The binder covers a mostly helical surface of an RNA polymerase sigma factor from Bacillota, where hydrophobic side chains lie among several glutamates and a lysine, next to a short loop. It is a nanobody (VHH) and meets this surface with all three of its complementarity-determining regions (CDRs).

Target sequence, possibly a single domain of the protein: MLLKPQTPEMLLEEKQFQEQVYAVVMKLPEKQAKRIYARYYLGMTVNEIAEVEGVDPSRVRDSIRRGLKQLVKYF

Starting nanobody sequence: QVQLVESGGGLVQAGGSLRLSCAASGITFSSNIVAWYRQDPGKQRALVARILDSGSTFYDDSVKGRFTISRDNAKNTVHLQMNSLKPEDTAVYYCNAFNYLGMIHYWGQGTQVTVSS

Modelled complex:
């Protein structure tokens, strides 16, 4: 990231947008929501998520892809 | 009641070392993802390091090679060994336990680390 927010207005707008995205993510089916939260809010890799859930990484990857596709419909 | 208590913070000169500890009661770290976050004044908490229940670890690029997270399941504690400290590492450090199944975070109250130049 070459540029960071520097003004109070920019910081507030970024926070409000992230809260809106979070609320939409939590409306997804439970597994998709958990996996997207772990991947993008916690910064876990697909392999880490798969390890915690005890499932194949391809299942996690496909689930995240489907969830992100649904999120596009809200923006 | 769940309680996470951080310790080991303090004032240290640049290039020095500190070892942070986090002790848990009411939960077991072995069944949680445990992480250290840090927060500069006026900023959001940022991930520093994470350890999975399997022992797999992750480090933010800014601390990789200098910090080491470890867990002692017998003592129900997690540690952050911080070496080669820089003034940029000055922050309040928080212990976090995340229960993946329940999507529940538990937070400590934080411990101040101050690195003087």
């Amino acid at each position: 990231m070459l540029l960071k927010p520097q003004t109070p207005e920019m910081l507030l707008e970024e926070k409000q947008f992230q809260e809106q995205v979070y609320a939409v993510v939590m409306k997804l089916p439970e597994k998709q929501a958990k996996r997207i939260y772990a991947r993008y809010y916690l910064g876990m890799t697909v392999n880490e998520i798969a390890e915690v859930e005890g499932v194949d990484p391809s299942r996690v990857r496909d689930s995240i892809r489907r969830g992100l596709k649904q999120l596009v419909k809200y923006f | 009641q769940v309680q996470l208590v951080e310790s080991g913070g303090g004032l240290v000169q640049a290039g020095g070392s500190l070892r942070l500890s986090c002790a848990a009661s009411g939960i077991t770290f072995s069944s949680n993802i445990v992480a250290w976050y840090r927060q500069d004044p006026g900023k959001q908490r940022a991930l520093v390091a994470r350890i999975l229940d399997s022992g797999s670890t992750f480090y933010d690029d800014s601390v990789k090679g200098r910090f080491t997270i470890s867990r002692d399941n017998a003592k129900n504690t997690v540690h952050l060994q911080m070496n080669s400290l820089k003034p940029e590492d000055t922050a309040v450090y928080y212990c976090n336990a995340f229960n993946y199944l329940g999507m529940i975070h538990y937070w400590g109250q934080g411990t101040q680390v101050t690195v003087s130049s």

Structures and outcomes alike are computed rather than measured, with each effect judged by comparing predicted interfaces. Each variant is made by mutating the baseline, the best nanobody so far. Residues are numbered sequentially along each chain, without an antibody numbering scheme.

## Variant 1: position 98

With glutamate in place of Phe98 in CDR3, the nanobody is expected to be a much weaker binder. The phenylalanine rests against the target's Tyr37 and Leu42, whereas the variant cannot be placed on the target with confidence. Trading a ring for a charge beside these largely nonpolar residues is the likely cost. Phe98 stays.

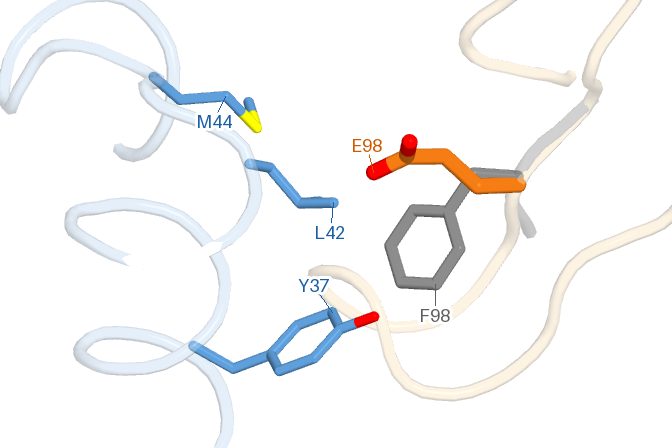
Glutamate (orange) in place of Phe98 (gray), overlaid on the baseline pose, with target residues Tyr37, Leu42 and Met44 in blue. In every panel, a dashed line is a polar contact in that particular model; only those that persist from model to model count as bonds in the text.

## Variant 2: position 52

Tyrosine in place of Leu52 in CDR2 comes out far behind in the prediction. Leucine fits against the target's Glu48 and Val52, and no reliable binding arrangement emerges with tyrosine. The space may suit a compact, branched side chain better than a large ring. The baseline is unchanged.

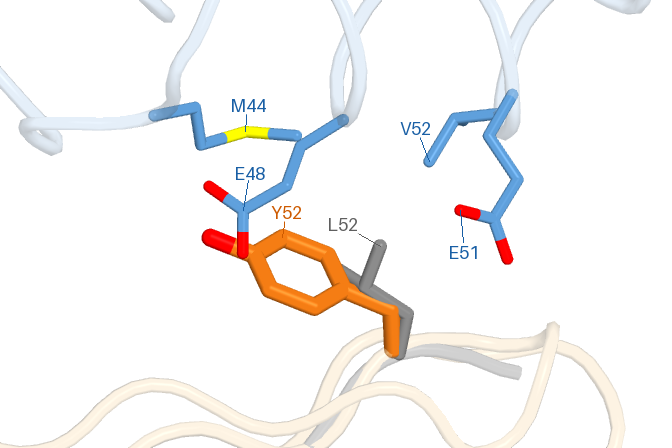
Tyrosine in place of Leu52, superimposed on the baseline pose beside target Met44, Glu48, Glu51 and Val52.

## Variant 3: position 50

Lysine in place of Arg50 in CDR2 is expected to make a much weaker binder and is not kept. Arginine donates hydrogen bonds to the target backbone at Leu42 and Gly43, lies against Met44 and forms a salt bridge with Glu48. Lysine preserves the charge, yet the position of the nanobody becomes uncertain. This suggests that arginine's flat guanidinium group, which can reach several partners at once, matters more than charge alone.

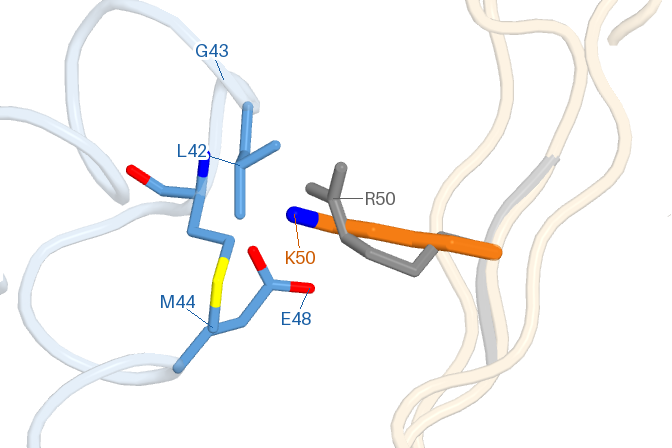
Lysine in place of Arg50, overlaid on the baseline pose with target Leu42, Gly43, Met44 and Glu48.

## Variant 4: position 53

Proline in place of Asp53 in CDR2 comes out ahead in the prediction. Both residues only graze the target's Val52, so the contacts do not explain the gain. Proline may steady the loop, or removing a negative charge may help near an acidic surface. This variant becomes the baseline.

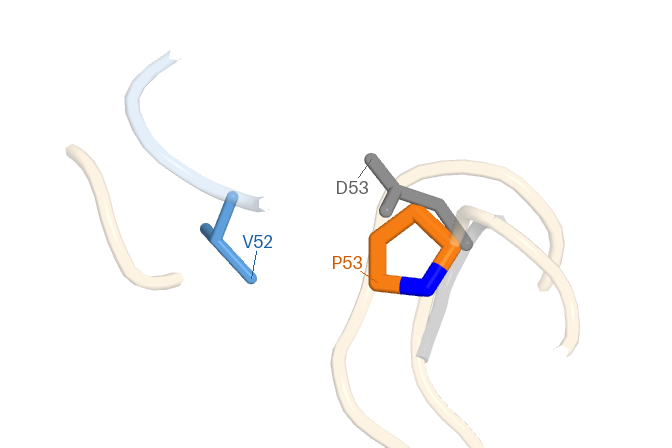
Proline in place of Asp53, next to target Val52.

## Variant 5: position 100

With lysine in place of Tyr100 in CDR3, the variant falls far behind in the prediction. Tyrosine lies against the target's Val52 and Glu53 and hydrogen bonds to the latter. Although lysine could in principle pair with that glutamate, no convincing complex is predicted, which points to a need for the broad ring and its polar tip. Tyr100 is retained.

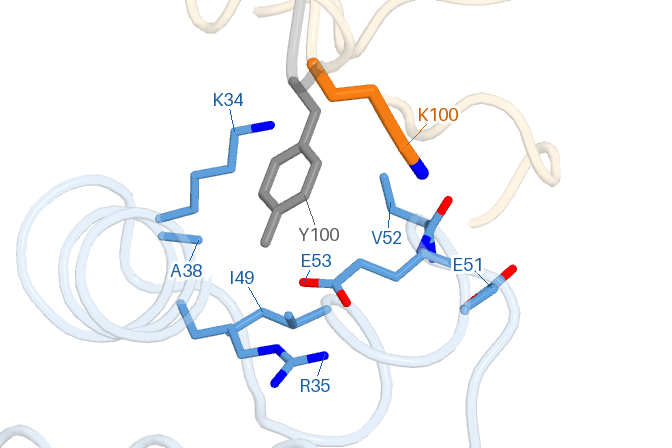
Lysine in place of Tyr100, set on the baseline pose among target residues including Lys34, Val52 and Glu53.

## Variant 6: positions 33, 50 and 101

This variant combines glycine in place of Ile33 in CDR1, serine in place of Arg50 and phenylalanine in place of Leu101 in CDR3. It is expected to be a much weaker binder and is discarded.

In the baseline, Ile33 touches the target's Met44 and Val52, Arg50 engages the target's loop and Glu48, and the backbone of Leu101 hydrogen bonds to the target's Lys34. The variant has no dependable placement. Shortening both side chains that meet Met44 plausibly strips away packing, though the three effects cannot be separated.

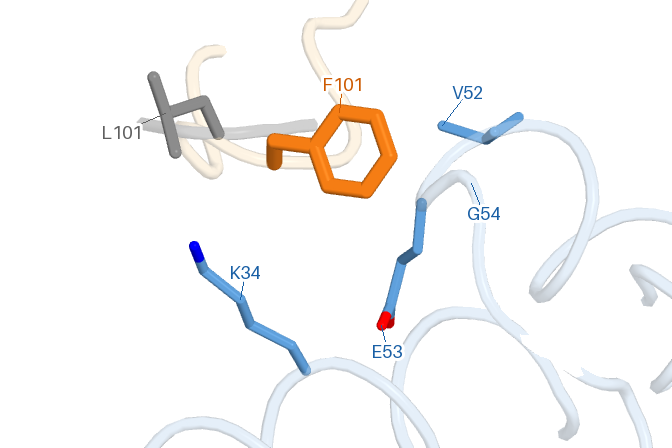
Phenylalanine in place of Leu101, overlaid on the baseline pose near target Lys34, Val52, Glu53 and Gly54.

## Variant 7: position 52

Tyrosine in place of Leu52, now on the baseline that carries Pro53, again comes out far behind in the prediction. Leucine's packing against the target's Glu48 and Val52 gives way to an uncertain complex. The neighboring proline apparently does nothing to accommodate the ring, and Leu52 stays.

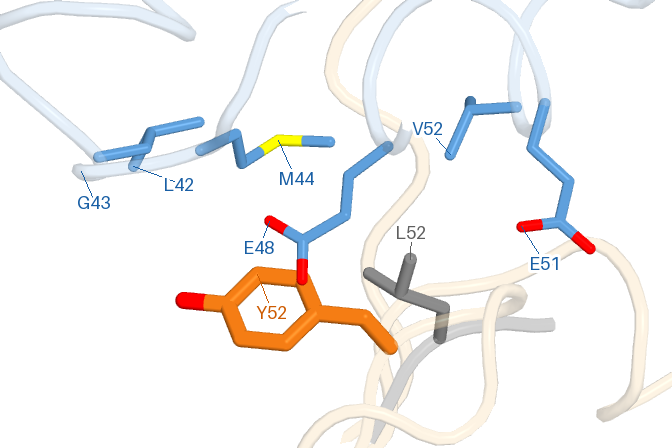
Tyrosine in place of Leu52, with target residues including Met44, Glu48, Glu51 and Val52.

## Variant 8: positions 33, 52 and 56

Methionine in place of Ile33, phenylalanine in place of Leu52 and tyrosine in place of Ser56 in CDR2 together give what is expected to be a much weaker binder. Ile33 and Leu52 both lean on the target's Val52 in the baseline, and Ser56 hydrogen bonds to the target's Glu51. The prediction settles on no clear pose for the variant. Longer or bulkier side chains may crowd this patch, but no single mutation can be blamed. None is carried forward.

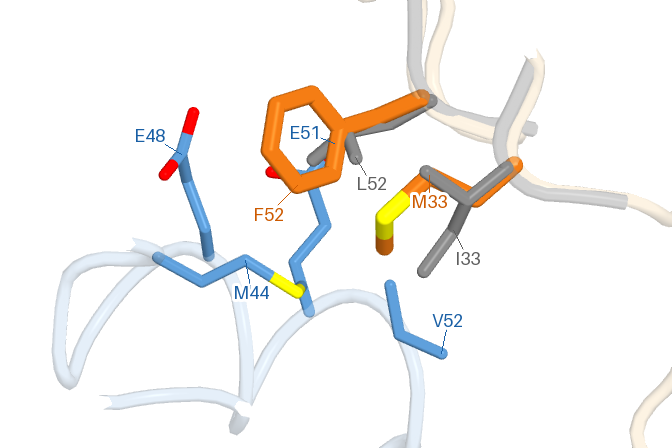
Phenylalanine in place of Leu52 and methionine in place of Ile33, superimposed on the baseline pose with target Met44, Glu48, Glu51 and Val52.

## Variant 9: position 103

Leucine in place of Met103 in CDR3 comes out behind in the prediction. Methionine lies against the target's Lys34 and Tyr37, while leucine keeps Lys34, picks up Met26 and loses Tyr37. The flexible, unbranched methionine probably reaches the tyrosine ring more easily, and it remains in the baseline.

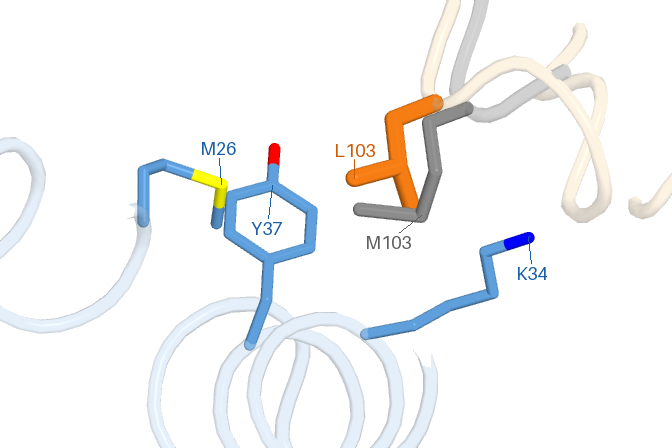
Leucine in place of Met103, beside target Met26, Lys34 and Tyr37.

## Variant 10: position 98

With tyrosine in place of Phe98, the nanobody is expected to be a stronger binder. The ring still rests on the target's Tyr37 and Leu42, and the binder's Met103 now also reaches the target's Met26. The added hydroxyl shows no hydrogen bond to the target, so the benefit may come from a small shift in how CDR3 sits. Set against the glutamate result, this suggests a preference for an aromatic side chain here. Tyr98 joins Pro53 in the baseline.

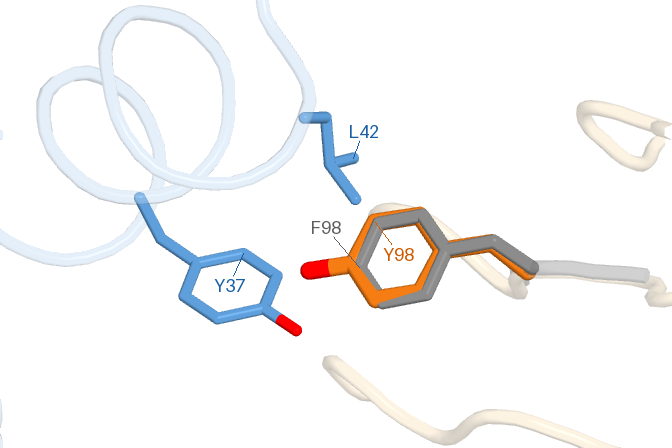
Tyrosine in place of Phe98, with target Tyr37 and Leu42.

## Variant 11: position 52

Lysine in place of Leu52 lands far behind in the prediction and is dropped. Where leucine contacts the target's Glu48 and Val52, lysine leaves the complex poorly defined. Nearby glutamates might seem to invite a positive charge, but the role of this position appears to be nonpolar packing.

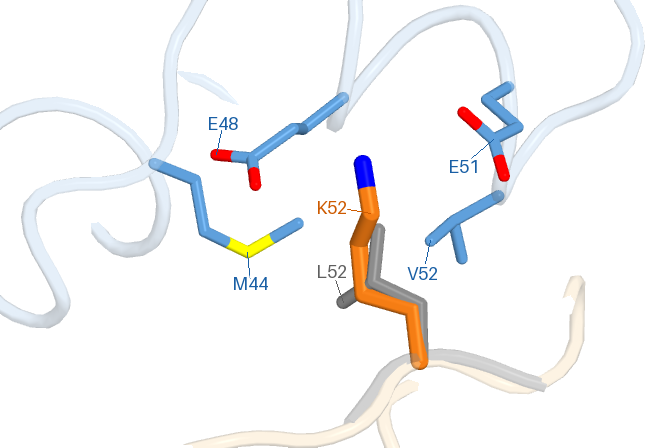
Lysine in place of Leu52, overlaid on the baseline pose with target Met44, Glu48, Glu51 and Val52.

## Variant 12: positions 52, 54 and 101

The mutations here are glycine in place of Leu52, lysine in place of Ser54 in CDR2 and tyrosine in place of Leu101. The variant is expected to be a much weaker binder, and the baseline stands.

Glycine makes no lasting contact where leucine meets the target's Glu48 and Val52. Lys54 still touches the target's Glu51 but lacks serine's hydrogen bond to it. Tyr101 keeps the backbone hydrogen bond to the target's Lys34 and adds packing against Glu53. The losses in CDR2 probably outweigh anything this new contact offers.

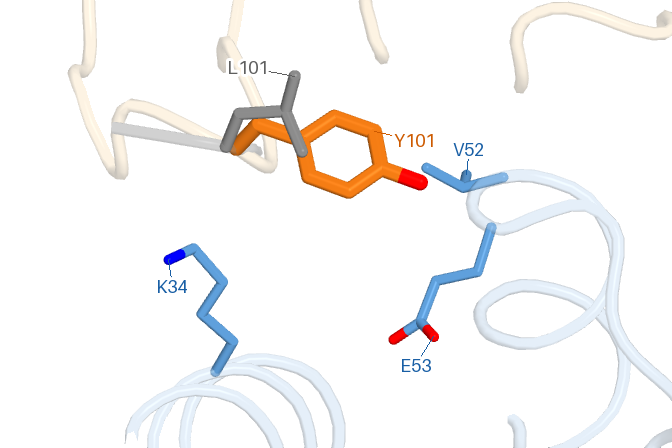
Tyrosine in place of Leu101, near target Lys34, Val52 and Glu53.

## Variant 13: positions 58, 99 and 101

This variant combines serine in place of Phe58 in CDR2 with aspartate in place of Asn99 and serine in place of Leu101 in CDR3. It comes out ahead in the prediction, and all three mutations enter the baseline.

Phe58 only brushes the target's Glu48, whereas Ser58 hydrogen bonds to it, and the binder's Arg50 loses its salt bridge to that same glutamate. Position 99 has no stable target contact before or after. Ser101 preserves the hydrogen bond to the target's Lys34, which uses the binder's backbone and so need not depend on the side chain. The new bond at position 58 is a plausible source of the gain, but no variant tests it alone.

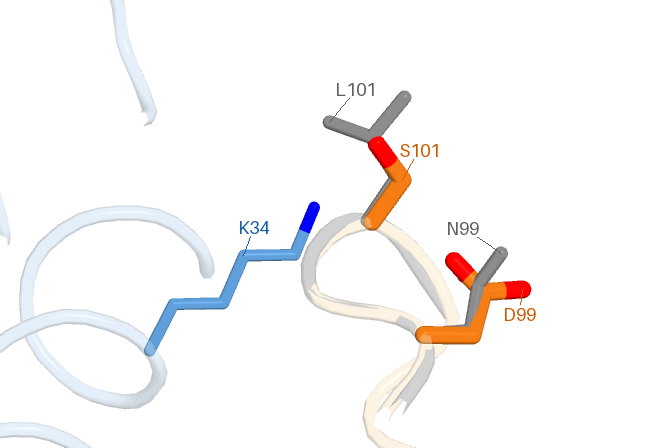
Serine in place of Leu101 and aspartate in place of Asn99, with target Lys34.

## Variant 14: position 33

Glutamate in place of Ile33 is expected to make a far weaker binder. Isoleucine sits against the target's Met44 and Val52, and with glutamate no trustworthy pose is found. A carboxylate would probably have to shed water against these hydrophobic residues without gaining a polar partner. Ile33 is kept.

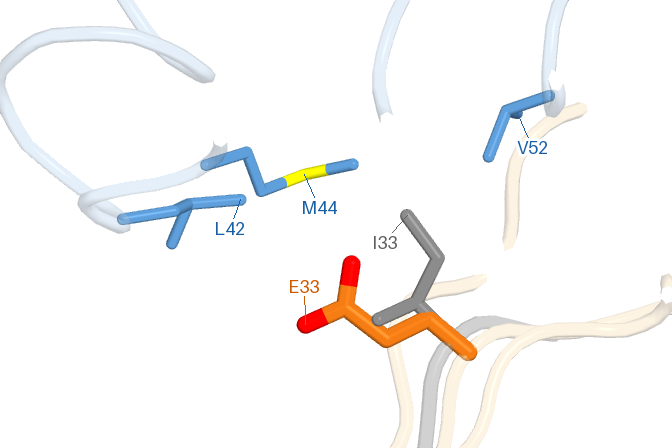
Glutamate in place of Ile33, set on the baseline pose beside target Leu42, Met44 and Val52.

## Variant 15: position 100

With glutamate in place of Tyr100, the variant comes out far behind in the prediction. In the current baseline, tyrosine contacts the target's Lys34, Val52 and Glu53 and hydrogen bonds to Glu53. Glutamate still touches Val52 and Glu53, but loses the hydrogen bond and the Lys34 contact and brings its negative charge close to that of Glu53. Repulsion and reduced packing likely both contribute. The baseline keeps its tyrosine.

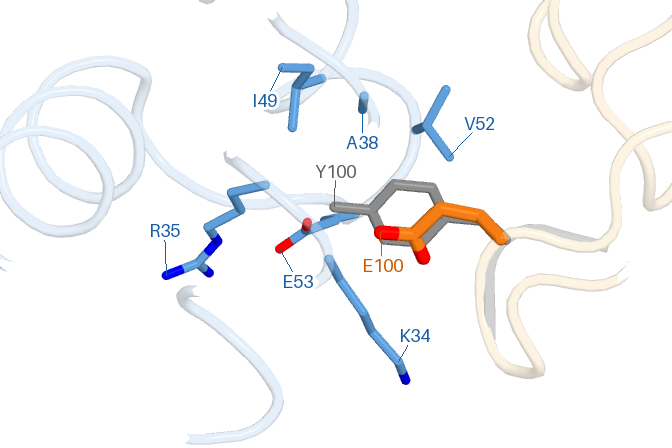
Glutamate in place of Tyr100, among target residues including Lys34, Val52 and Glu53.

## Variant 16: positions 52, 58 and 100

A nanobody with tyrosine in place of Leu52, histidine in place of Ser58 and lysine in place of Tyr100 is expected to be a much weaker binder. The baseline residues together contact the target's Lys34, Glu48, Val52 and Glu53, while the variant cannot be positioned reliably. The mutations at 52 and 100 are each very unfavorable alone on earlier baselines, so little can be inferred about the histidine. All three are set aside.

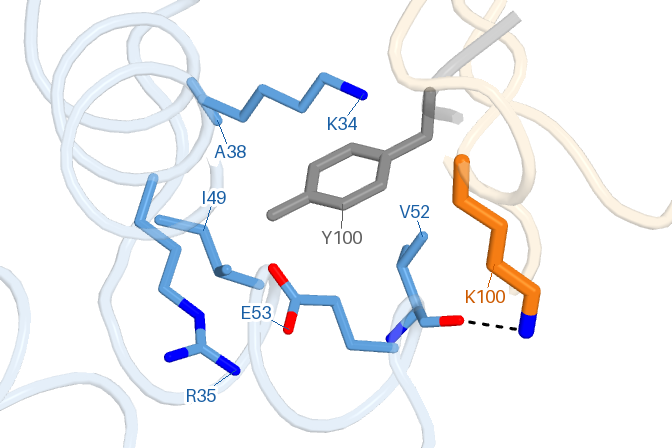
Lysine in place of Tyr100, with target residues including Lys34, Ile49, Val52 and Glu53.

## Variant 17: positions 53, 58 and 98

Aspartate in place of Pro53, asparagine in place of Ser58 and phenylalanine in place of Tyr98 together come out behind in the prediction and are not adopted. Position 53 still skims the target's Val52 and position 98 still meets its Tyr37 and Leu42, but the hydrogen bond from position 58 to the target's Glu48 fades to a marginal contact. The decline could reflect that loss, the reversal of two earlier gains, or both.

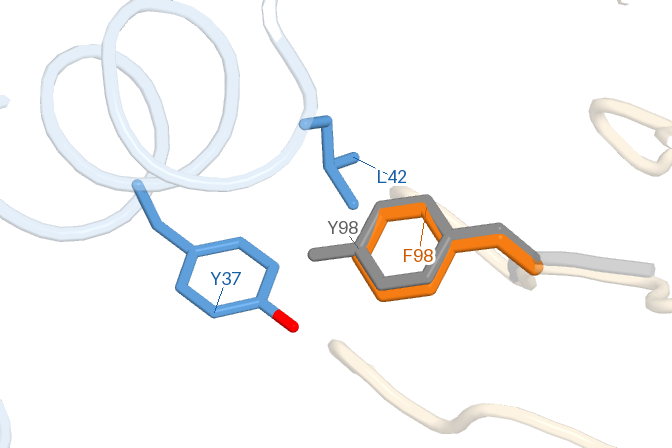
Phenylalanine in place of Tyr98, beside target Tyr37 and Leu42.

## Variant 18: position 54

Threonine in place of Ser54 comes out about level in the prediction. Both residues touch the target's Glu51 and hydrogen bond to it, suggesting that the shared hydroxyl does the work and the extra methyl group adds little. Ser54 stays.

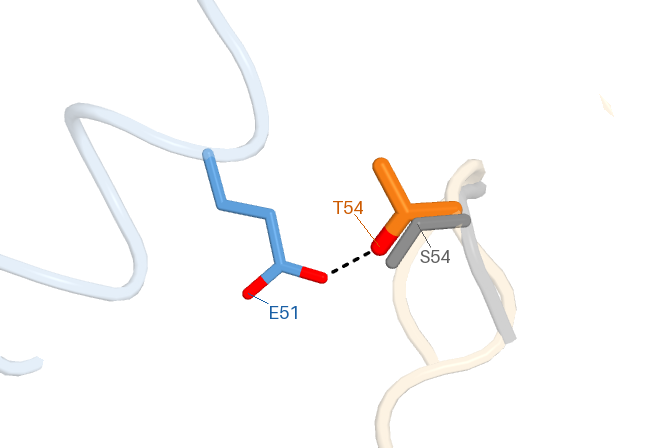
Threonine in place of Ser54, next to target Glu51.

## The final design

The best design overall is variant 13, which is expected to be a much stronger binder than the starting nanobody and has a confidently predicted interface. It carries proline in place of Asp53, serine in place of Phe58, tyrosine in place of Phe98, aspartate in place of Asn99 and serine in place of Leu101.

Final nanobody sequence: QVQLVESGGGLVQAGGSLRLSCAASGITFSSNIVAWYRQDPGKQRALVARILPSGSTSYDDSVKGRFTISRDNAKNTVHLQMNSLKPEDTAVYYCNAYDYSGMIHYWGQGTQVTVSS

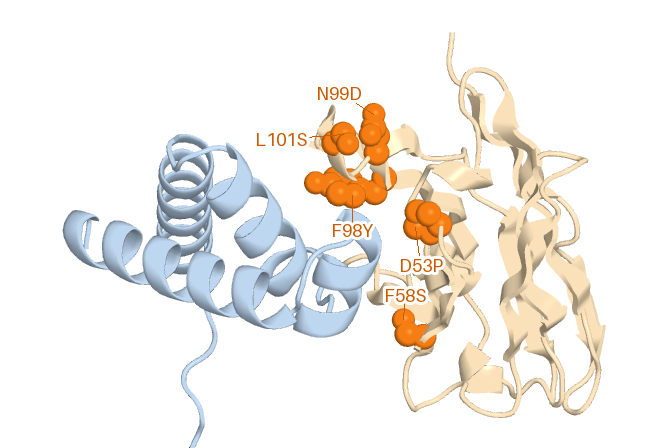
The whole final complex, with the target in pale blue, the binder in pale orange and the side chains that differ from the start as orange spheres.

## What this target wants from a binder

The predictions favor branched hydrophobic side chains at binder positions 33 and 52, isoleucine and leucine respectively, around the target's Val52, and arginine at 50 to reach the backbone of the target's loop. In CDR3 they favor tyrosine at 98 against the target's Tyr37 and Leu42, tyrosine at 100 across its Lys34, Val52 and Glu53, and methionine over leucine at 103.

Around this core, small hydroxyl side chains appear to suit the target's glutamates: serine or threonine at binder position 54 and serine at 56 for Glu51, and serine at 58 for Glu48. Proline is favored at 53 despite minimal contact. The binder's Ser58, Asp99 and Ser101 are supported only as a group, and its His105, which hydrogen bonds to the target's Tyr37, is untested.

The predictions argue against glutamate at binder positions 33, 98 or 100, an aromatic ring at 52, and lysine at 50, 52 or 100. Although this surface is rich in glutamates, its modelled preference is for close packing and well-placed hydrogen bonds over added positive charge.